# Mutating a Nanobody Against a Zf-HC2 Domain-Containing Protein

The target is a Zf-HC2 domain-containing protein from Bdellovibrionota. No laboratory measurement stands behind these notes: the structures and the binding outcomes alike are computed.

Target sequence: MANFTDLELLILEKESVTCADVDALTYEYVEGELSESIRGRLDTHICSCEYCQENLWAYRETISLARELRDELQPVPTRVKQNLRKALNERLGLSLPLGDS

Starting nanobody, numbered sequentially along the chain: EVQLQASGGGFVQPGGSLRLSCAASGSMLYLFSMGWFRQAPGKEREFVSAIGAGGSTDSYYADSVKGRFTISRDNSKNTVYLQMNSLRAEDTATYYCAPYFRRRAPGEYSYWGQGTQVTVSS

Co-folded model of the target and the binder:
Amino acid sequence: MANFTDLELLILEKESVTCADVDALTYEYVEGELSESIRGRLDTHICSCEYCQENLWAYRETISLARELRDELQPVPTRVKQNLRKALNERLGLSLPLGDS
Amino acid sequence: EVQLQASGGGFVQPGGSLRLSCAASGSMLYLFSMGWFRQAPGKEREFVSAIGAGGSTDSYYADSVKGRFTISRDNSKNTVYLQMNSLRAEDTATYYCAPYFRRRAPGEYSYWGQGTQVTVSS
């Protein structure tokens, strides 16, 4: 039996999926860690919601970039990190640290 | 990064045909409305065509290509296509695919994949 998180259990009980539900489960969705049932419910919402499509696309771009940086095995210069974080914060509404912090 | 790869361009005479393909790694294109855009040298990137997400058959075309170009998708191959018929010299451009979001201009997104060159010349 798959172990569901509290959020997954709440989704199973709801009548319909919301944008907030998609946001809360985006990581698990992208990593393929959701049950088929929950993923299908998210898919139905995402296909009809341009806001969720934009957010998911932006999230995948962020993850792909992070993996790309890790794979290079070289430290990224601080100025490059800061510029990337600023762009991601602006595009994705994130609060990544921007330097001296 | 999510890599959108447009391919299928080439050199063709006026009146000829080409089929472009758009594929992505690391993302399910089925979830997204997808569009084709083009940019000729010295000009701004312009909308060509779009297709709706999921199982939608909704498609949209710029007036300059309506009746000559057809957008389609094959979700089993995670691929979107643009069939271009009756090509004209003014169709010469680099063609790009990207998600199509009506609320946002194309310049508001910083990630474009590689384009594919279409050259129509006698």

## Y111L

Tyr111 lies in CDR3 of the binder, where its ring rests against Glu61 of the target. The mutation to leucine removes both the ring and its hydroxyl. Predicted binding is essentially unchanged, so the starting design remains the incumbent. Leu111 still touches target Glu61 and adds Trp57 and Ser64, while the binder's Met28 also gains contact with Trp57. New nonpolar contact probably makes up for the lost aromatic ring.

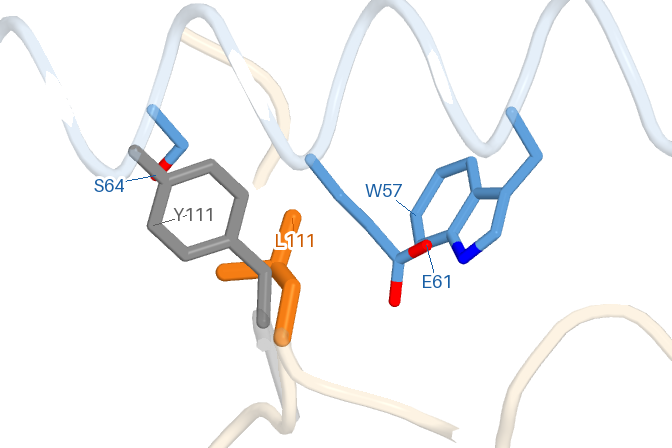
Y111L with the old binder laid onto the new pose, showing the old side chain in gray, the new one in orange and target residues Trp57, Glu61 and Ser64 in blue. Only one of the repeated predictions is pictured each time, with dashes for its possible hydrogen bonds; the text follows the consensus of the predictions, so the two can differ.

## L31P

Leu31 sits in CDR1 and packs against target residues Tyr29, Asp43 and Ile46. Proline is smaller and more rigid. This mutant is more likely to bind, by the model, and becomes the new incumbent. Pro31 keeps only Ile46 as a packing partner, but its backbone now hydrogen-bonds to target Gln53, and the neighboring Tyr30 reaches Asp43. The backbone bond may be worth more here than the leucine's wider packing.

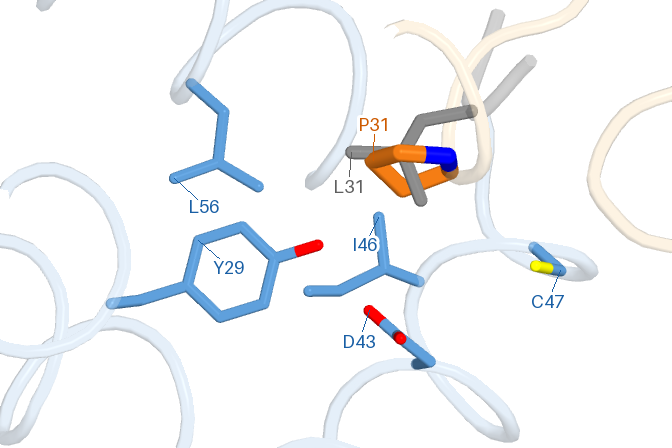
L31P beside target residues Tyr29, Asp43, Ile46, Cys47 and Leu56.

## F101P and Y111F

Both mutations fall in CDR3. Phe101 packs on target Glu50, Gln53 and Glu54; Tyr111, in this incumbent, touches Trp57 and Glu61. The first becomes proline, and the second loses only its hydroxyl. Predicted affinity falls sharply, and the incumbent stays. The model no longer places the binder with confidence, so there are no new contacts to interpret. Proline is probably too small to replace the phenylalanine ring, though the pair of changes cannot be separated.

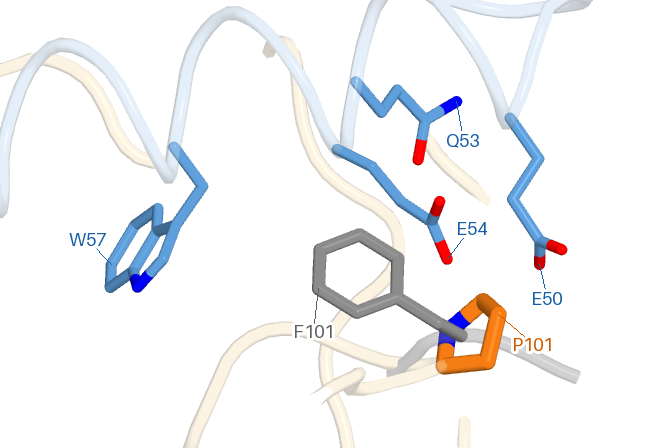
F101P laid onto the earlier design's pose, with target residues Glu50, Gln53, Glu54 and Trp57.

## Y30K, S33Q and F101R

Two CDR1 residues and one CDR3 residue change together. Tyr30 packs on target Asp43 and Cys47, Ser33 offers a backbone hydrogen bond to Gln53, and Phe101 covers Glu50, Gln53 and Glu54. The mutant is far less likely to bind, by the model, and is set aside. Once more, no reliable pose emerges. On charge alone, lysine near Asp43 and arginine near two glutamates look reasonable, so the contacts do not explain the drop. Complementary charge is evidently no guarantee when aromatic packing is given up.

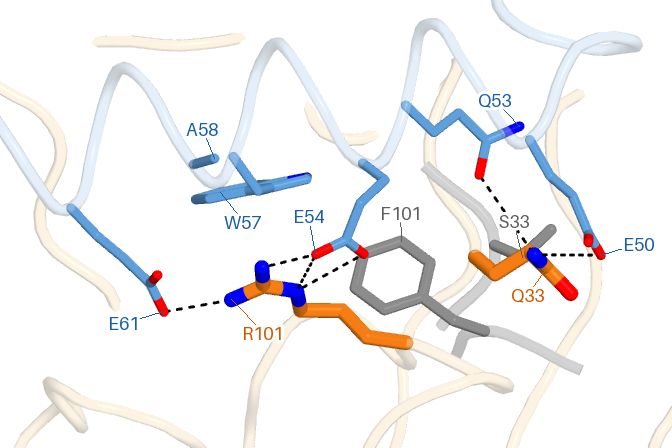
F101R and S33Q near target residues Glu50, Gln53, Glu54, Trp57, Ala58 and Glu61.

## S33N and F101L

The same two positions now receive different side chains: asparagine in place of Ser33, with its backbone bond to target Gln53, and leucine in place of Phe101, with its packing on Glu50, Gln53 and Glu54. Together they are expected to enhance affinity, and this mutant takes over as the incumbent. Asn33 preserves the backbone bond. Leu101 gives up Glu50 but gains Trp57, while Arg102 packs on Glu50 and Arg104 adds a salt bridge to Glu61. Pro31 also touches Asp43. Leucine's nonpolar contact with Trp57 is a likely benefit, but the two mutations are not tested apart.

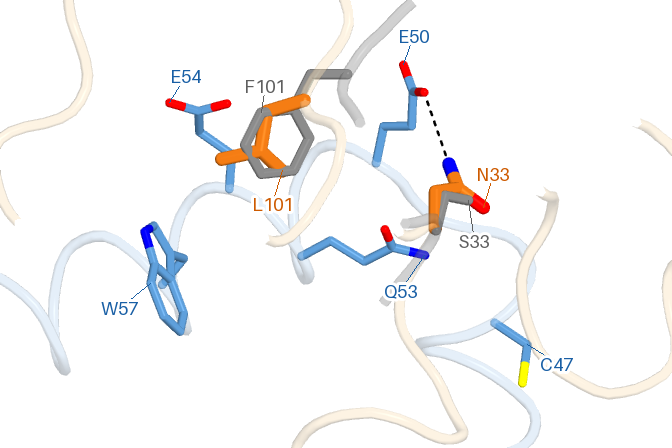
F101L and S33N with target residues Cys47, Glu50, Gln53, Glu54 and Trp57.

## S27G, A53V and Y100F

Ser27 in CDR1 packs on target Arg39, Ala53 in CDR2 packs on Cys47, and Tyr100 in CDR3 has no lasting contact. Glycine, valine and phenylalanine replace them. Predicted binding is reduced, and the incumbent holds. Gly27 touches nothing steadily, Val53 still meets Cys47, and Phe100 only grazes Gln53; elsewhere, Phe32 gains Tyr29. Glycine has no side chain to rest on Arg39, which may contribute, but any of the three could be responsible.

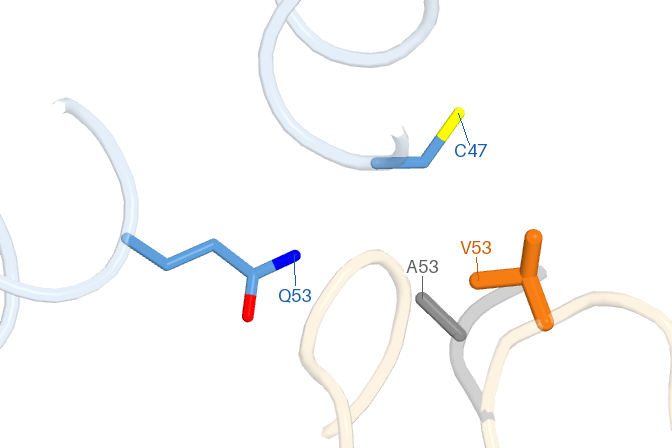
A53V beside target residues Cys47 and Gln53.

## G107K

Gly107, in CDR3, makes no steady contact with the target. Lysine brings length and a positive charge. This single mutation is expected to reduce affinity, so the incumbent is kept. Lys107 does not touch the target either. Instead, changes appear at a distance: the binder's Leu4 and Leu101 lose Trp57, Ser110 loses its backbone bond to Glu61, and Glu1 comes near the like-charged Glu68. Ser27 does gain a hydrogen bond to Arg60. The harm is probably indirect, since the new side chain itself makes no contact.

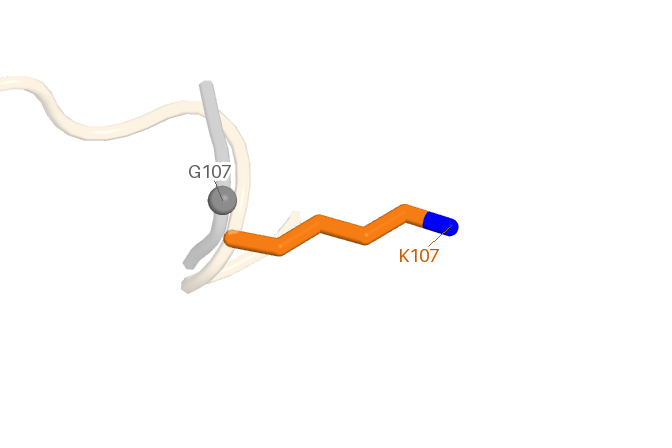
G107K, with no target residue close enough to be drawn.

## S27A

Ser27 returns as a test of its own, exchanging its hydroxyl for the plain methyl of alanine. Its existing contact is with target Arg39. Predicted affinity barely moves, and the incumbent stays. Ala27 packs on Arg60 instead, and Phe32 gains Tyr29. Leu4 and Leu101 lose Trp57, and Ser110 loses its backbone bond to Glu61. G107K shows these same three losses yet scores lower, so they cannot by themselves account for that mutant. The hydroxyl at position 27 seems dispensable.

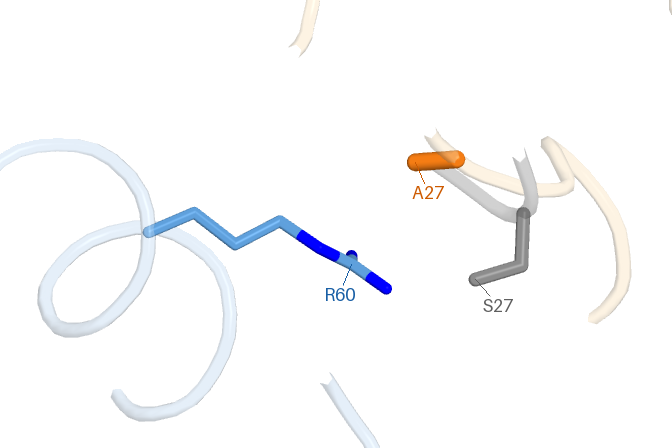
S27A with the old binder laid onto the new pose, near target residue Arg60.

## L101I

Leu101 packs on target Gln53, Glu54 and Trp57. Isoleucine has the same size and nonpolar character but branches differently. By the model, the mutant is less likely to bind, leaving the incumbent in place. Ile101 retains only Glu54, and the hydrogen bonds that Ser110 and Tyr111 make to Glu61 disappear. Because greasiness hardly changes, side-chain shape is the probable cause.

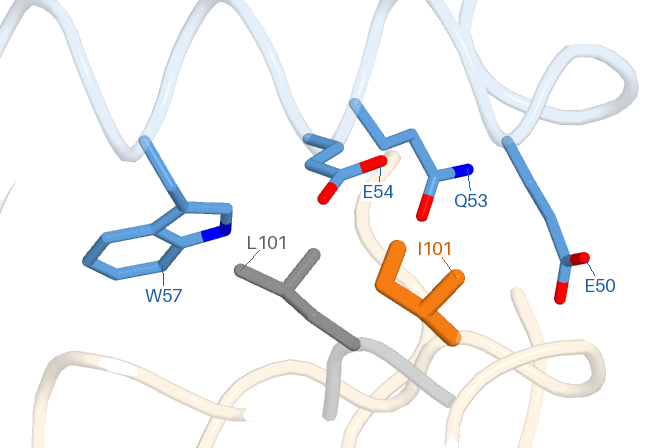
L101I with target residues Glu50, Gln53, Glu54 and Trp57.

## P31L, L101F and S110P

Two of these mutations restore starting residues. Pro31 packs on target Asp43, Ile46 and Cys47 and has its backbone bond to Gln53; Leu101 packs on Gln53, Glu54 and Trp57; Ser110 hydrogen-bonds to Glu61 through both backbone and side chain. Predicted affinity falls, and the incumbent survives. The pose shifts. Leu31 regains Tyr29 and keeps the backbone bond, Phe101 trades Trp57 for Glu50, and Pro110 touches nothing steadily. Arg104 also loses its salt bridge to Glu61. Proline lacks serine's hydroxyl, so one lost bond is easily understood, but the blame remains shared.

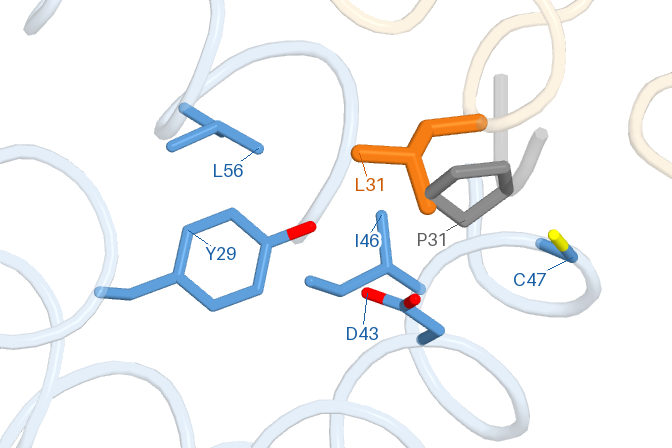
P31L beside target residues Tyr29, Asp43, Ile46, Cys47 and Leu56.

## S27N, M28F and P31A

All three mutations lie in CDR1. Ser27 packs on target Arg39, Met28 on Trp57, and Pro31 on Asp43, Ile46 and Cys47, with a backbone bond to Gln53. The combination improves predicted binding and becomes the incumbent. Asn27 merely brushes Arg39. Phe28 spans Tyr29 and Trp57, and Ala31 keeps Asp43, Ile46 and the backbone bond. An aromatic ring suits those two aromatic target residues, a plausible source of the gain, though no single mutation can claim it.

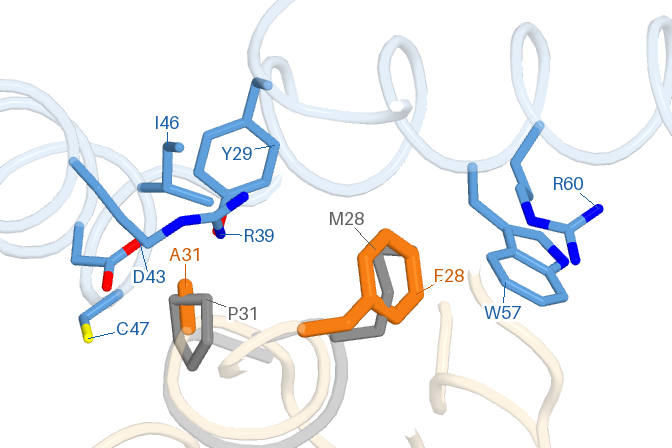
P31A and M28F with target residues Tyr29, Arg39, Asp43, Ile46, Cys47, Trp57 and Arg60.

## R104N

Arg104, in CDR3, packs on target Glu54 and forms salt bridges with Glu54 and Glu61. Asparagine is polar but shorter and uncharged. Predicted affinity collapses, and the incumbent remains. No trustworthy pose is left to examine. Here a lone mutation isolates the effect: losing the positive charge opposite two glutamates is the likely reason.

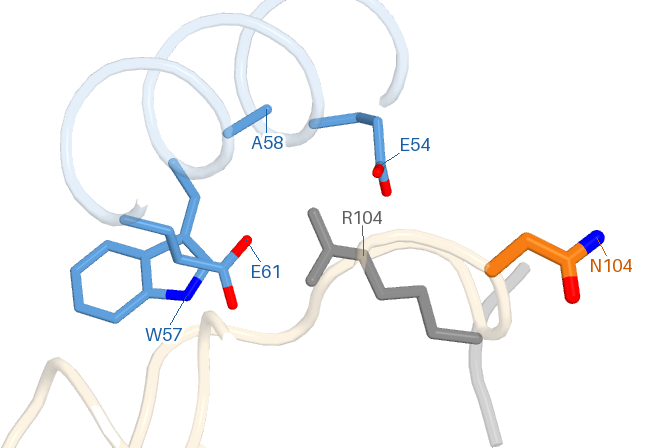
R104N laid onto the earlier design's pose, with target residues Glu54, Trp57, Ala58 and Glu61.

## F28Y, A53M and Y100E

Phe28 packs on target Tyr29 and Trp57, Ala53 on Cys47, and Tyr100 just grazes Gln53. They become tyrosine, methionine and glutamate. The mutant is much less likely to bind, by the model, so it is not carried forward. The binder's placement becomes uncertain. Glutamate puts negative charge near an already acidic patch of the target, which may hurt, but the larger Met53 and the added hydroxyl at 28 are also suspects.

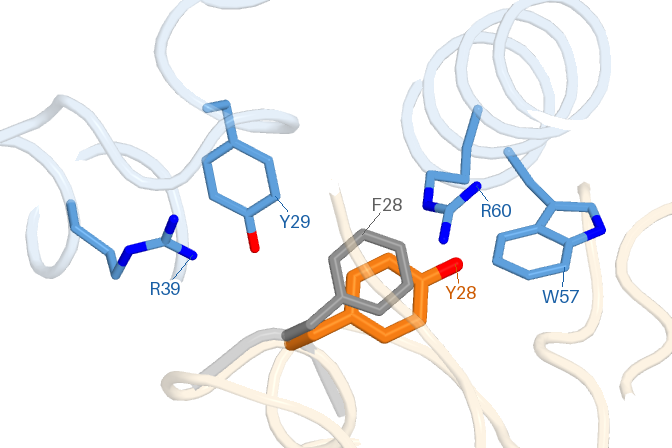
F28Y laid onto the earlier design's pose, with target residues Tyr29, Arg39, Trp57 and Arg60.

## N27S, F28Y and Y100P

Asn27 lightly touches target Arg39, Phe28 packs on Tyr29 and Trp57, and Tyr100 grazes Gln53. The new residues are serine, tyrosine and proline. A large drop in predicted binding follows, and the incumbent stands. The pose is again unreliable. Ser27 served in earlier incumbents, so it is an unlikely culprit alone; F28Y and Y100P cannot be told apart.

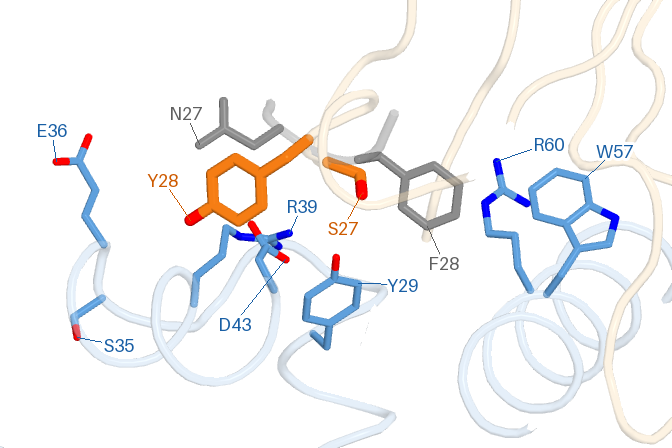
F28Y and N27S laid onto the earlier design's pose, with target residues Tyr29, Ser35, Glu36, Arg39, Asp43, Trp57 and Arg60.

## N27W and R104W

Asn27 has its light touch on target Arg39, while Arg104 holds Glu54 and Glu61 by salt bridges. Tryptophan replaces both. Predicted affinity drops severely, and the incumbent is retained. No dependable pose results. Tryptophan is large but uncharged, so it cannot restore the salt bridges, in keeping with R104N. What N27W adds is unknown.

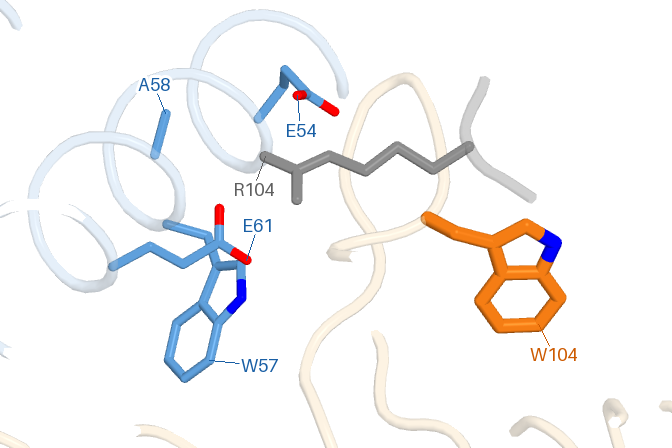
R104W laid onto the earlier design's pose, with target residues Glu54, Trp57, Ala58 and Glu61.

## F28D and S110R

Phe28 packs on target Tyr29 and Trp57; Ser110 gives a backbone hydrogen bond to Glu61. Aspartate and arginine take their places. Predicted binding is about level with the incumbent, which is therefore kept. Asp28 forms a salt bridge with Arg39, and Arg110 retains the backbone bond. Meanwhile, Glu1 loses its salt bridge to Arg67 and Val2 its backbone bond to Arg60. Gains and losses of polar contact may roughly cancel.

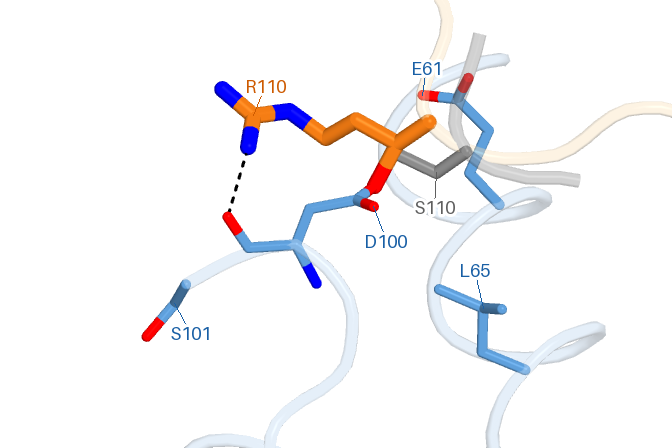
S110R near target residues Glu61, Leu65, Asp100 and Ser101.

## The best design and what the target wants

The best design is the S27N, M28F and P31A mutant, which also carries S33N and F101L. It is far more likely to bind than the starting design, by the model, with moderate confidence in its interface.

Final sequence: EVQLQASGGGFVQPGGSLRLSCAASGNFLYAFNMGWFRQAPGKEREFVSAIGAGGSTDSYYADSVKGRFTISRDNSKNTVYLQMNSLRAEDTATYYCAPYLRRRAPGEYSYWGQGTQVTVSS

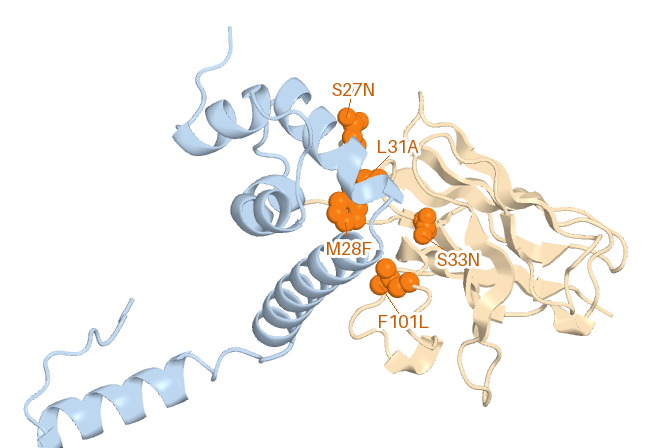
The whole final complex, with the target in pale blue, the binder in pale orange and the side chains that differ from the start as orange spheres.

The predictions favor a positive charge at Arg104, facing target Glu54 and Glu61; this is the clearest lesson, since asparagine alone fails badly in the model and tryptophan does so in company. Position 101 favors leucine, which reaches Trp57: isoleucine alone is worse, while phenylalanine, proline and arginine fare poorly only in combinations.

In CDR1, a small residue at 31 looks preferable to leucine, with the backbone bond to Gln53 kept. Phenylalanine at 28 suits Tyr29 and Trp57, but aspartate holds level alongside S110R, so an aromatic is not strictly required. Asparagine at 33 belongs to a favorable pair, whereas glutamine appears only in a failed trio. Position 27 is forgiving toward small residues.

It is prudent to leave Gly107 alone, and to keep Tyr30, Ala53 and Tyr100, whose replacements appear only in weaker combinations and are never tested singly. Position 111 accepts leucine. Above all, the predictions favor matching charge to the target's glutamates at Arg104 while keeping well-shaped nonpolar contact around Trp57.